# Nanobody substitutions at the surface of HspQ

The target is heat shock protein HspQ from an Omnitrophica bacterium.

Target sequence: MNGKKVSNFKFEVGQIIFHKRYKYRGVIFDRDPACKADESWYQKNQTQPDRKQPWYHVLVHDAAHTTYVAESNLEPDDTGEPVRHPILPRIFKSFVNNRYYHQSMN

Starting nanobody, numbered sequentially along the chain: DVQLVESGGGLVQPGGSLRLSCAASESIAGVVLMAWYRQGPGEQRELVAVISRDGSTYYADSVKGRFTISRDNAKNMVYLLMSNLRPEDTAVYYCNRAGPGPWGQGTQVTVSS

This is the structural model for those sequences.
Amino acid sequence: MNGKKVSNFKFEVGQIIFHKRYKYRGVIFDRDPACKADESWYQKNQTQPDRKQPWYHVLVHDAAHTTYVAESNLEPDDTGEPVRHPILPRIFKSFVNNRYYHQSMN
Amino acid sequence: DVQLVESGGGLVQPGGSLRLSCAASESIAGVVLMAWYRQGPGEQRELVAVISRDGSTYYADSVKGRFTISRDNAKNMVYLLMSNLRPEDTAVYYCNRAGPGPWGQGTQVTVSS
């Protein structure tokens, strides 16, 4: 295995996170145990983080786009504020204790 | 290593219809979002439509009411039904996991009288 345990993710789907380098907040909507992007994309990545760690798909707060981010570039969100993204309501149905869920909690 | 192969493009008159297909090399059943993007001549790639694992959809304003995205998780297929096509819909259309790639070759749609 590629230097990390399978399924040892630091962050959860629905968790709000902060990108340490580019200084944006977002919500994780999917994750991979290793980078699934092709080598051409990876070589253009400014931080060149280890491909063999977890990578996360993120809905970017106050934007219409998504990002794909290595675990090492992320930390938990410390604001406690919800995220605004046009795709977010298509994925998540509830927001409870600073985390988004796929299903209604009622 | 997921490969996505787009097909179904072609030349069509304004007001016409096309159905694009996207075949994935691996299961998409666990993939939260699948999407169609397009890139017109001299333009940046733009999001067209998104479909979630549970079937919820999102459309760019420019195509809302004219395009329909669907997914068949059992067949590892994503579709884009395009109707009432306009010249500004001319582009190479790409299927993706709503992320940075990998990108396939795309399928050319040309709307011209």
């Amino acid at each position: 295995m590629n230097g990390k345990k399978v399924s040892n993710f630091k962050f959860e789907v629905g968790q709000i996170i902060f990108h340490k380098r580019y200084k944006y907040r977002g919500v994780i909507f999917d994750r991979d145990p290793a980078c699934k992007a092709d080598e051409s994309w990876y070589q253009k990545n400014q931080t060149q983080p280890d491909r063999k760690q977890p990578w996360y798909h993120v809905l970017v707060h106050d934007a219409a786009h998504t990002t794909y981010v290595a675990e090492s570039n992320l930390e938990p969100d410390d604001t406690g504020e919800p995220v605004r993204h046009p795709i977010l309501p298509r994925i998540f149905k509830s927001f409870v204790n600073n985390r988004y869920y796929h299903q209604s909690m009622n | 290593d997921v490969q996505l192969v787009e097909s179904g493009g072609g030349l069509v008159q304004p007001g016409g219809s096309l159905r694009l297909s996207c075949a994935a090399s691996e299961s998409i059943a666990g993939v939260v979002l699948m999407a169609w993007y397009r890139q017109g001549p001299g333009e940046q790639r733009e999001l067209v439509a998104v479909i979630s694992r549970d079937g919820s959809t999102y459309y760019a304003d420019s195509v809302k009411g004219r395009f329909t995205i669907s997914r068949d998780n059992a067949k590892n297929m994503v579709y884009l039904l395009m109707s009432n096509l306009r010249p500004e819909d001319t582009a190479v259309y790409y299927c993706n996991r709503a992320g940075p790639g990998p990108w396939g070759q795309g399928t050319q749609v040309t709307v011209s009288s």

Every complex here is a computed structure, and every effect on binding is inferred from those models rather than measured.

## The strands around the target's F29 and D30

What happens when the binder takes V32P in CDR1 and G99D in CDR3? The calculation strongly disfavors this mutant and cannot place it reliably. V32 lies against the target's F29, D30 and I91, with a backbone hydrogen bond to D30, while G99 only grazes the target's T66. Proline restricts the backbone and aspartate adds charge, so either could be responsible.

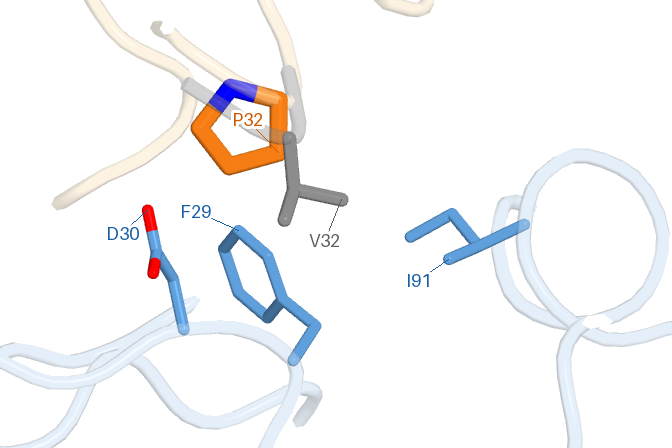
V32P beside the target's F29, D30 and I91, with the old side chain gray, the new one orange and target residues blue. In every panel, a dashed line is a polar contact in that particular model; the text counts only contacts that most of the models share.

How does the neighboring substitution L33E fare? It comes out far behind in the prediction. The binder's L33 rests on the target's F29, I87 and I91, and the mutant has no dependable binding mode. Burying a carboxylate among these nonpolar side chains probably costs too much.

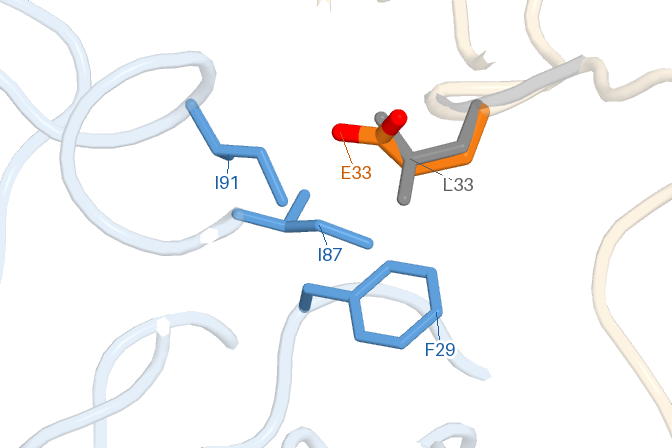
L33E overlaid on the earlier pose, near the target's F29, I87 and I91.

What about R97E in CDR3? This is predicted to be severely deleterious, and no convincing complex forms. The binder's R97 makes salt bridges to the target's D30 and D32 and leans on its H57. Glutamate would presumably turn that attraction into repulsion.

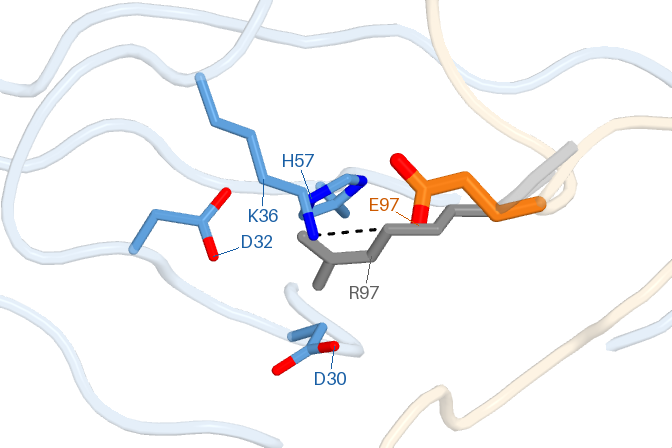
R97E with the target's D30, D32, K36 and H57.

Suppose L33F is paired with S56Q in CDR2? The mutant underperforms badly in silico, and its position is uncertain. Phenylalanine keeps the binder's residue 33 nonpolar but may crowd the target's F29, I87 and I91. Glutamine also enlarges the binder's S56, which sits against the target's R90, so the blame cannot be assigned.

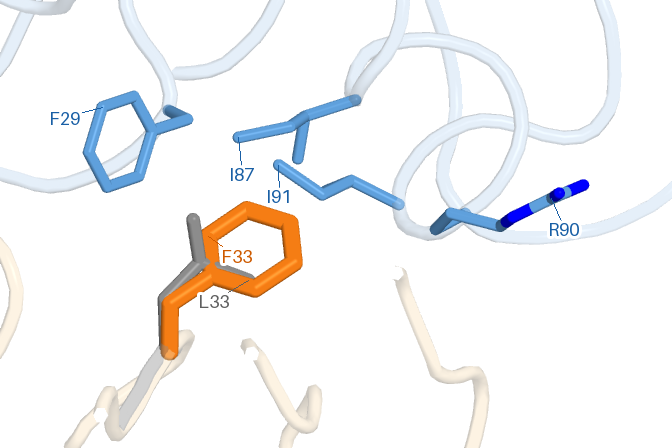
L33F superimposed on the earlier pose, with the target's F29, I87, R90 and I91.

## The aromatic patch and the helix at the target's R90

What do D54E and P100R do together? They are predicted to diminish binding sharply, leaving no trustworthy pose. The binder's D54 merely brushes the target's R90 and K93, whereas P100 nestles against the target's W41 and Y68. Replacing a compact ring with a long, charged chain is the likelier problem, though this mutant cannot establish that.

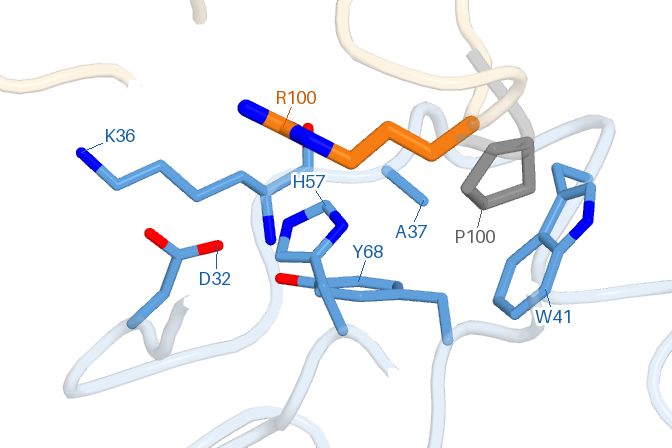
P100R placed on the earlier pose, near the target's K36, W41, H57 and Y68.

And V32K with A98V? The pair is heavily disfavored by the calculation, which finds no reliable arrangement. Lysine brings charge to where the binder's V32 meets the target's F29 and I91. Branched valine might disturb the backbone hydrogen bond from the binder's A98 to the target's T66.

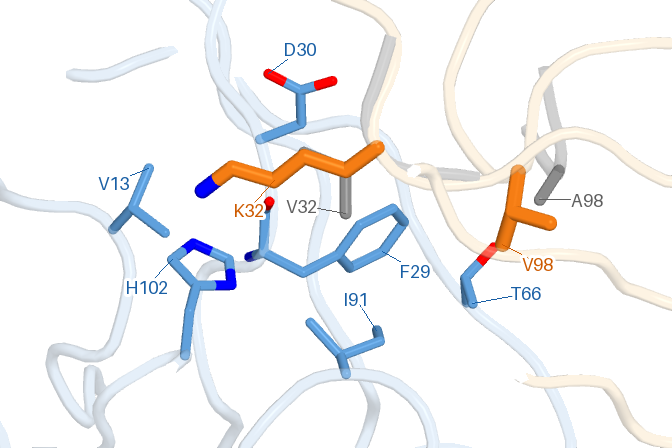
V32K and A98V laid over the earlier pose, with target residues including F29, D30, T66 and I91.

Where does V32I with V50S land? It falls behind the incumbent, still the starting design, in the prediction. The binder's I32 keeps valine's contacts and also reaches the target's H102, but S50 nearly loses the target's I87, which V50 covered. The lost nonpolar contact may outweigh the gain.

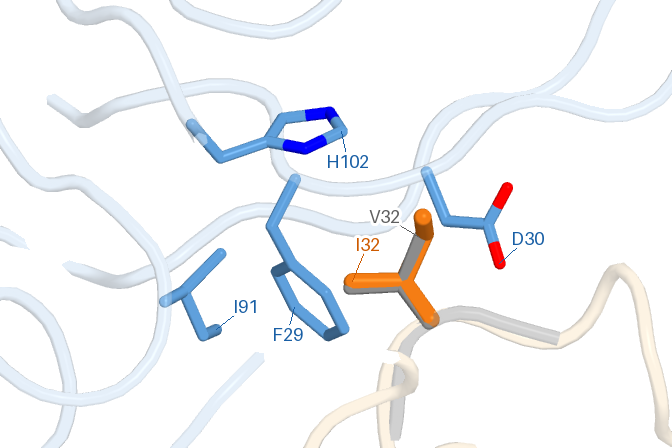
V32I against the target's F29, D30, I91 and H102.

What is the effect of R97Y alone? It is predicted to be highly deleterious, with no settled complex. Tyrosine offers bulk and a hydroxyl but cannot form salt bridges with the target's D30 and D32, which suggests that charge matters here.

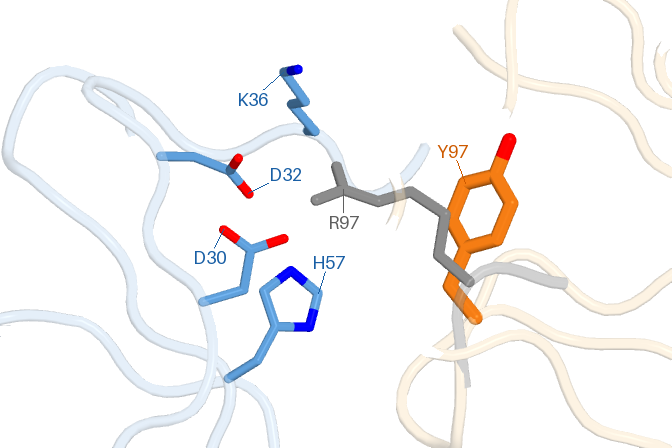
R97Y near the target's D30, D32, K36 and H57.

How do G30Y and Y58K compare with the incumbent? They underperform in silico. The binder's residue 30 hardly engages the target's D30 as either glycine or tyrosine. The binder's Y58 covers the target's P86 and I87, while K58 keeps P86 and trades I87 for R90. Bringing two positive side chains together may be a poor exchange.

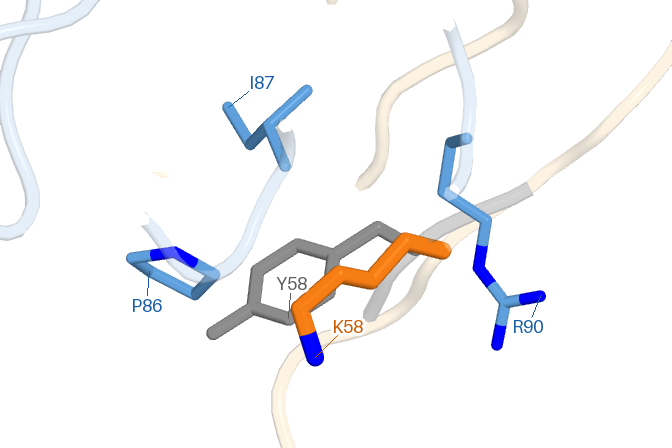
Y58K with the target's P86, I87 and R90.

What follows from V50R plus P100M? Predicted binding diminishes greatly, and the model cannot dock the mutant with confidence. Arginine puts charge where the binder's V50 meets the target's I87, and methionine removes the rigid proline from against the target's W41 and Y68. Either change could suffice.

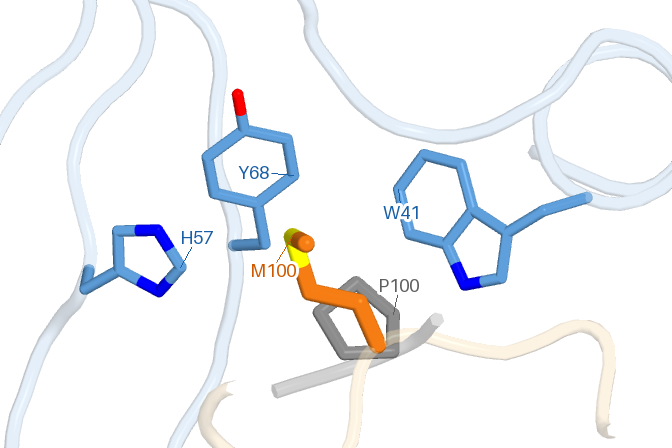
P100M beside the target's W41, H57 and Y68.

## CDR3 and the surface around the target's H57

Now, what of E26Y with A98M? This mutant is favored by the calculation and becomes the incumbent. The binder's E26 only skimmed the target's K36, and Y26 makes no lasting contact. M98 keeps the backbone hydrogen bond to the target's T66 and extends to its I87. Meanwhile the binder's P100 gains the target's A37, and V50 loses I87. Methionine's nonpolar reach is a plausible explanation, but it is not tested alone.

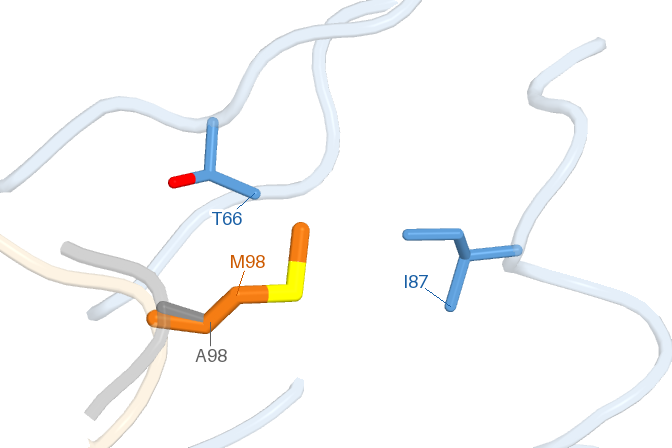
A98M with the target's T66 and I87.

On this background, how do L33W and R97K perform? They come out far behind in the prediction, without a credible pose. Tryptophan may be too large for the binder's site against the target's F29 and I91. Lysine keeps the positive charge but lacks arginine's broad guanidinium group for engaging the target's D30 and D32. The two effects cannot be separated.

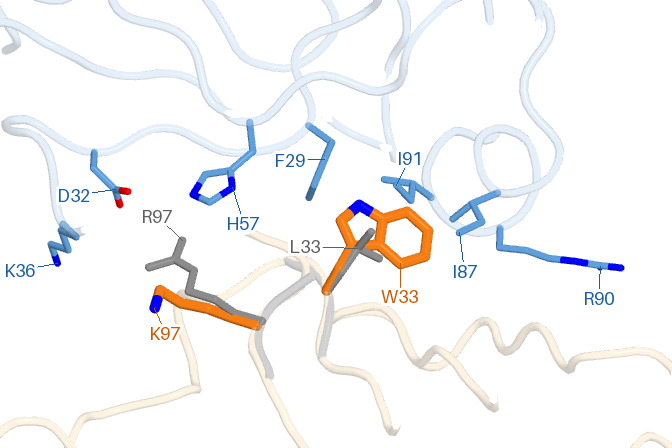
L33W and R97K mapped onto the earlier pose, with target residues including F29, D32, H57 and I91.

What comes of V31I and T57S? The pair is predicted to boost binding, and both substitutions are carried forward. The binder's I31 remains marginal to the target's D30, and S57 keeps threonine's backbone hydrogen bond to the target's R90. Elsewhere, the binder's R97 gains a hydrogen bond to the target's H57, and M98 swaps its hydrogen bond to the target's T66 for packing. The substituted residues' own contacts do not explain the gain.

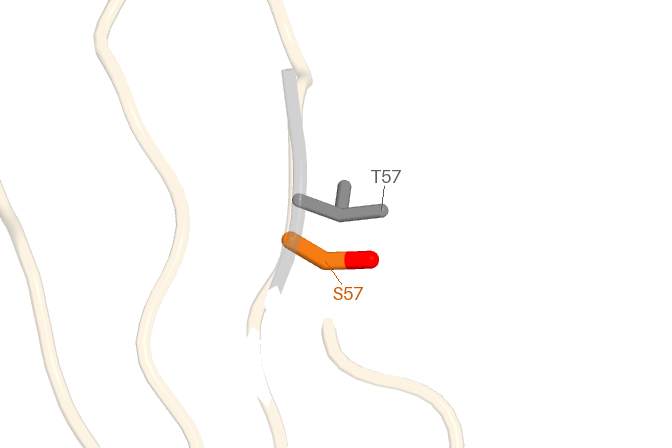
T57S, with no target residue near enough to be drawn.

What about S56I together with G101T? The calculation disfavors them. The binder's I56 still meets the target's R90, and Y58 now does too, but S57 loses its hydrogen bond to that arginine. T101 gives up glycine's faint contact with the target's K36 and A37, and M98 leaves the target's T66. The branched side chains may nudge both loops out of place.

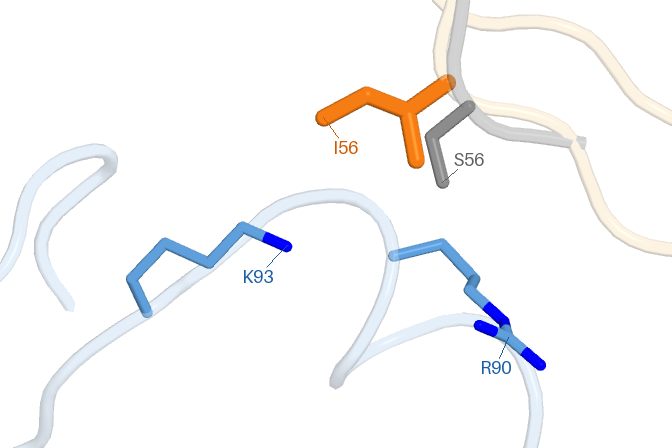
S56I near the target's R90 and K93.

What does G99M do by itself? It outperforms the incumbent in silico and replaces it. The binder's glycine scarcely reached the target's H57, whereas methionine lies across the target's K36, A37, H57 and Y68. The binder's R97, M98 and P100 shed some packing, against H57, T66 and A37 respectively. A flexible, nonpolar side chain appears to fill unused space and more than repay those losses.

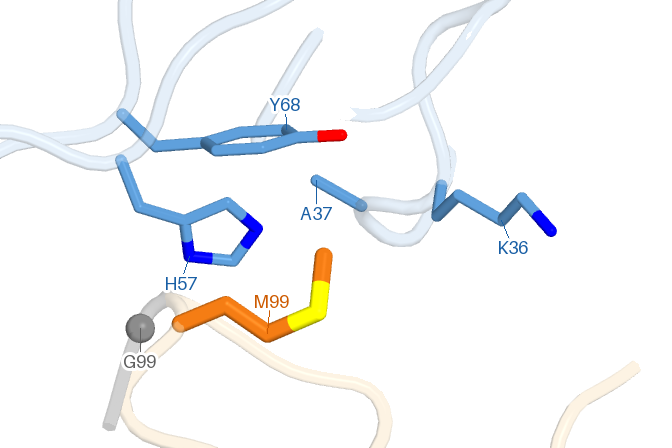
G99M among the target's K36, A37, H57 and Y68.

## The target's charged residues and the I87 patch

How does the binder respond to S52D and R97H? The mutant is predicted to be deleterious. D52 loses serine's hydrogen bond to the backbone of the target's R90. H97, shorter than arginine and mostly uncharged, forfeits the salt bridges to the target's D30 and D32 and the hydrogen bond to its H57. The binder's M98 gains contacts with the target's F29, H57 and T66, apparently without compensating.

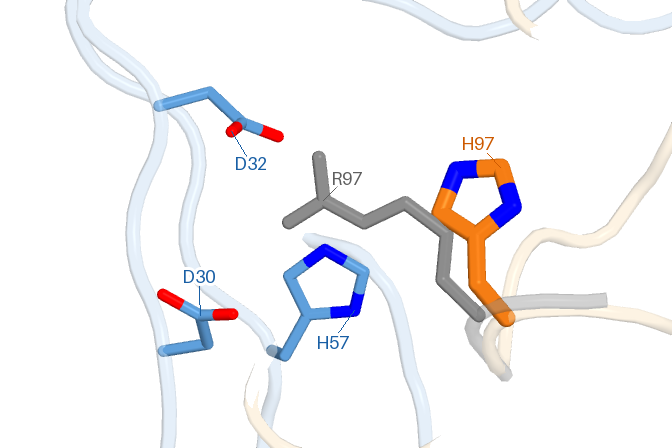
R97H with the target's D30, D32 and H57.

And if the substitutions are R53S and G101S? They are predicted to be neutral, so the incumbent stays. The binder's residue 53 loses a slight contact with the target's H102, while S101 hydrogen bonds to both the backbone and side chain of the target's D38. Such bonds may gain little where water can make them too, or the two changes may cancel.

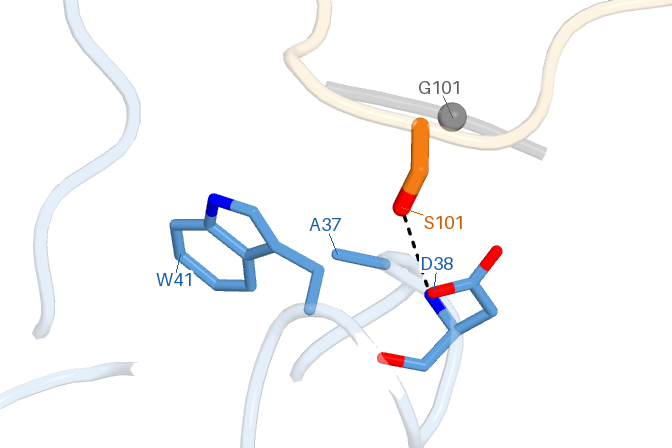
G101S beside the target's A37, D38 and W41.

What does L33T change? The prediction puts it level with the incumbent, and it is not kept. Like leucine, the binder's threonine contacts the target's F29 and I91. Given the earlier glutamate and aromatic mutants, this site seems to accept uncharged side chains of modest size.

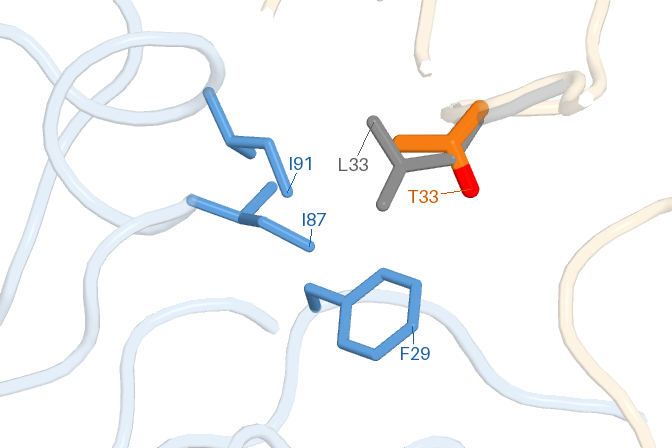
L33T with the target's F29, I87 and I91.

How do S56G and Y58D fare? They are predicted to diminish binding. The binder's G56 retains only a trace of contact with the target's R90. D58 gives up tyrosine's packing on the target's P86 and I87 and forms no salt bridge to R90. The binder's V32 and L33 pick up the target's I91 and I87, but the lost CDR2 surface probably matters more.

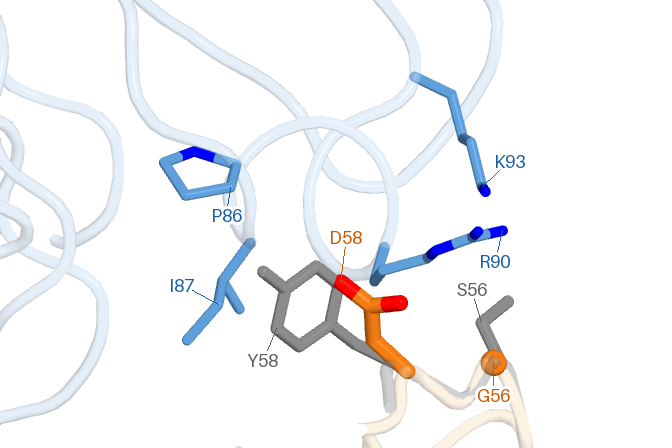
S56G and Y58D near the target's P86, I87, R90 and K93.

## What HspQ asks of a binder

The best design carries E26Y, V31I, T57S, A98M and G99M. It comes out far ahead of the start in the prediction, with a confidently modelled interface.

Final sequence: DVQLVESGGGLVQPGGSLRLSCAASYSIAGIVLMAWYRQGPGEQRELVAVISRDGSSYYADSVKGRFTISRDNAKNMVYLLMSNLRPEDTAVYYCNRMMPGPWGQGTQVTVSS

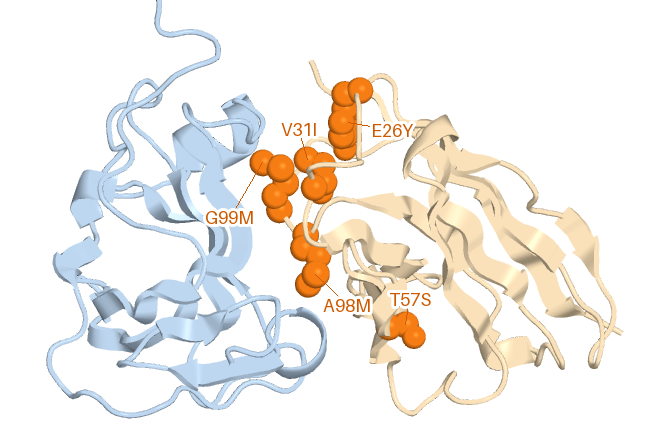
The final complex, with the target pale blue, the binder pale orange and side chains that differ from the start as orange spheres.

The predictions favor arginine at binder position 97, facing the target's D30, D32 and H57. They favor modest, uncharged side chains at binder positions 32 and 33, against the target's F29 and I91. Methionine at 99, spanning the target's K36, A37, H57 and Y68, is the only gain traced to a single substitution.

Paired mutants give weaker support to the binder's M98 and V50 on the target's I87, Y58 on P86 and I87, P100 on W41 and Y68, and small polar residues at 52, 56 and 57 beside R90. The calculations argue against replacing the binder's R97, placing charge on the nonpolar patches, or putting an aromatic ring at binder position 33.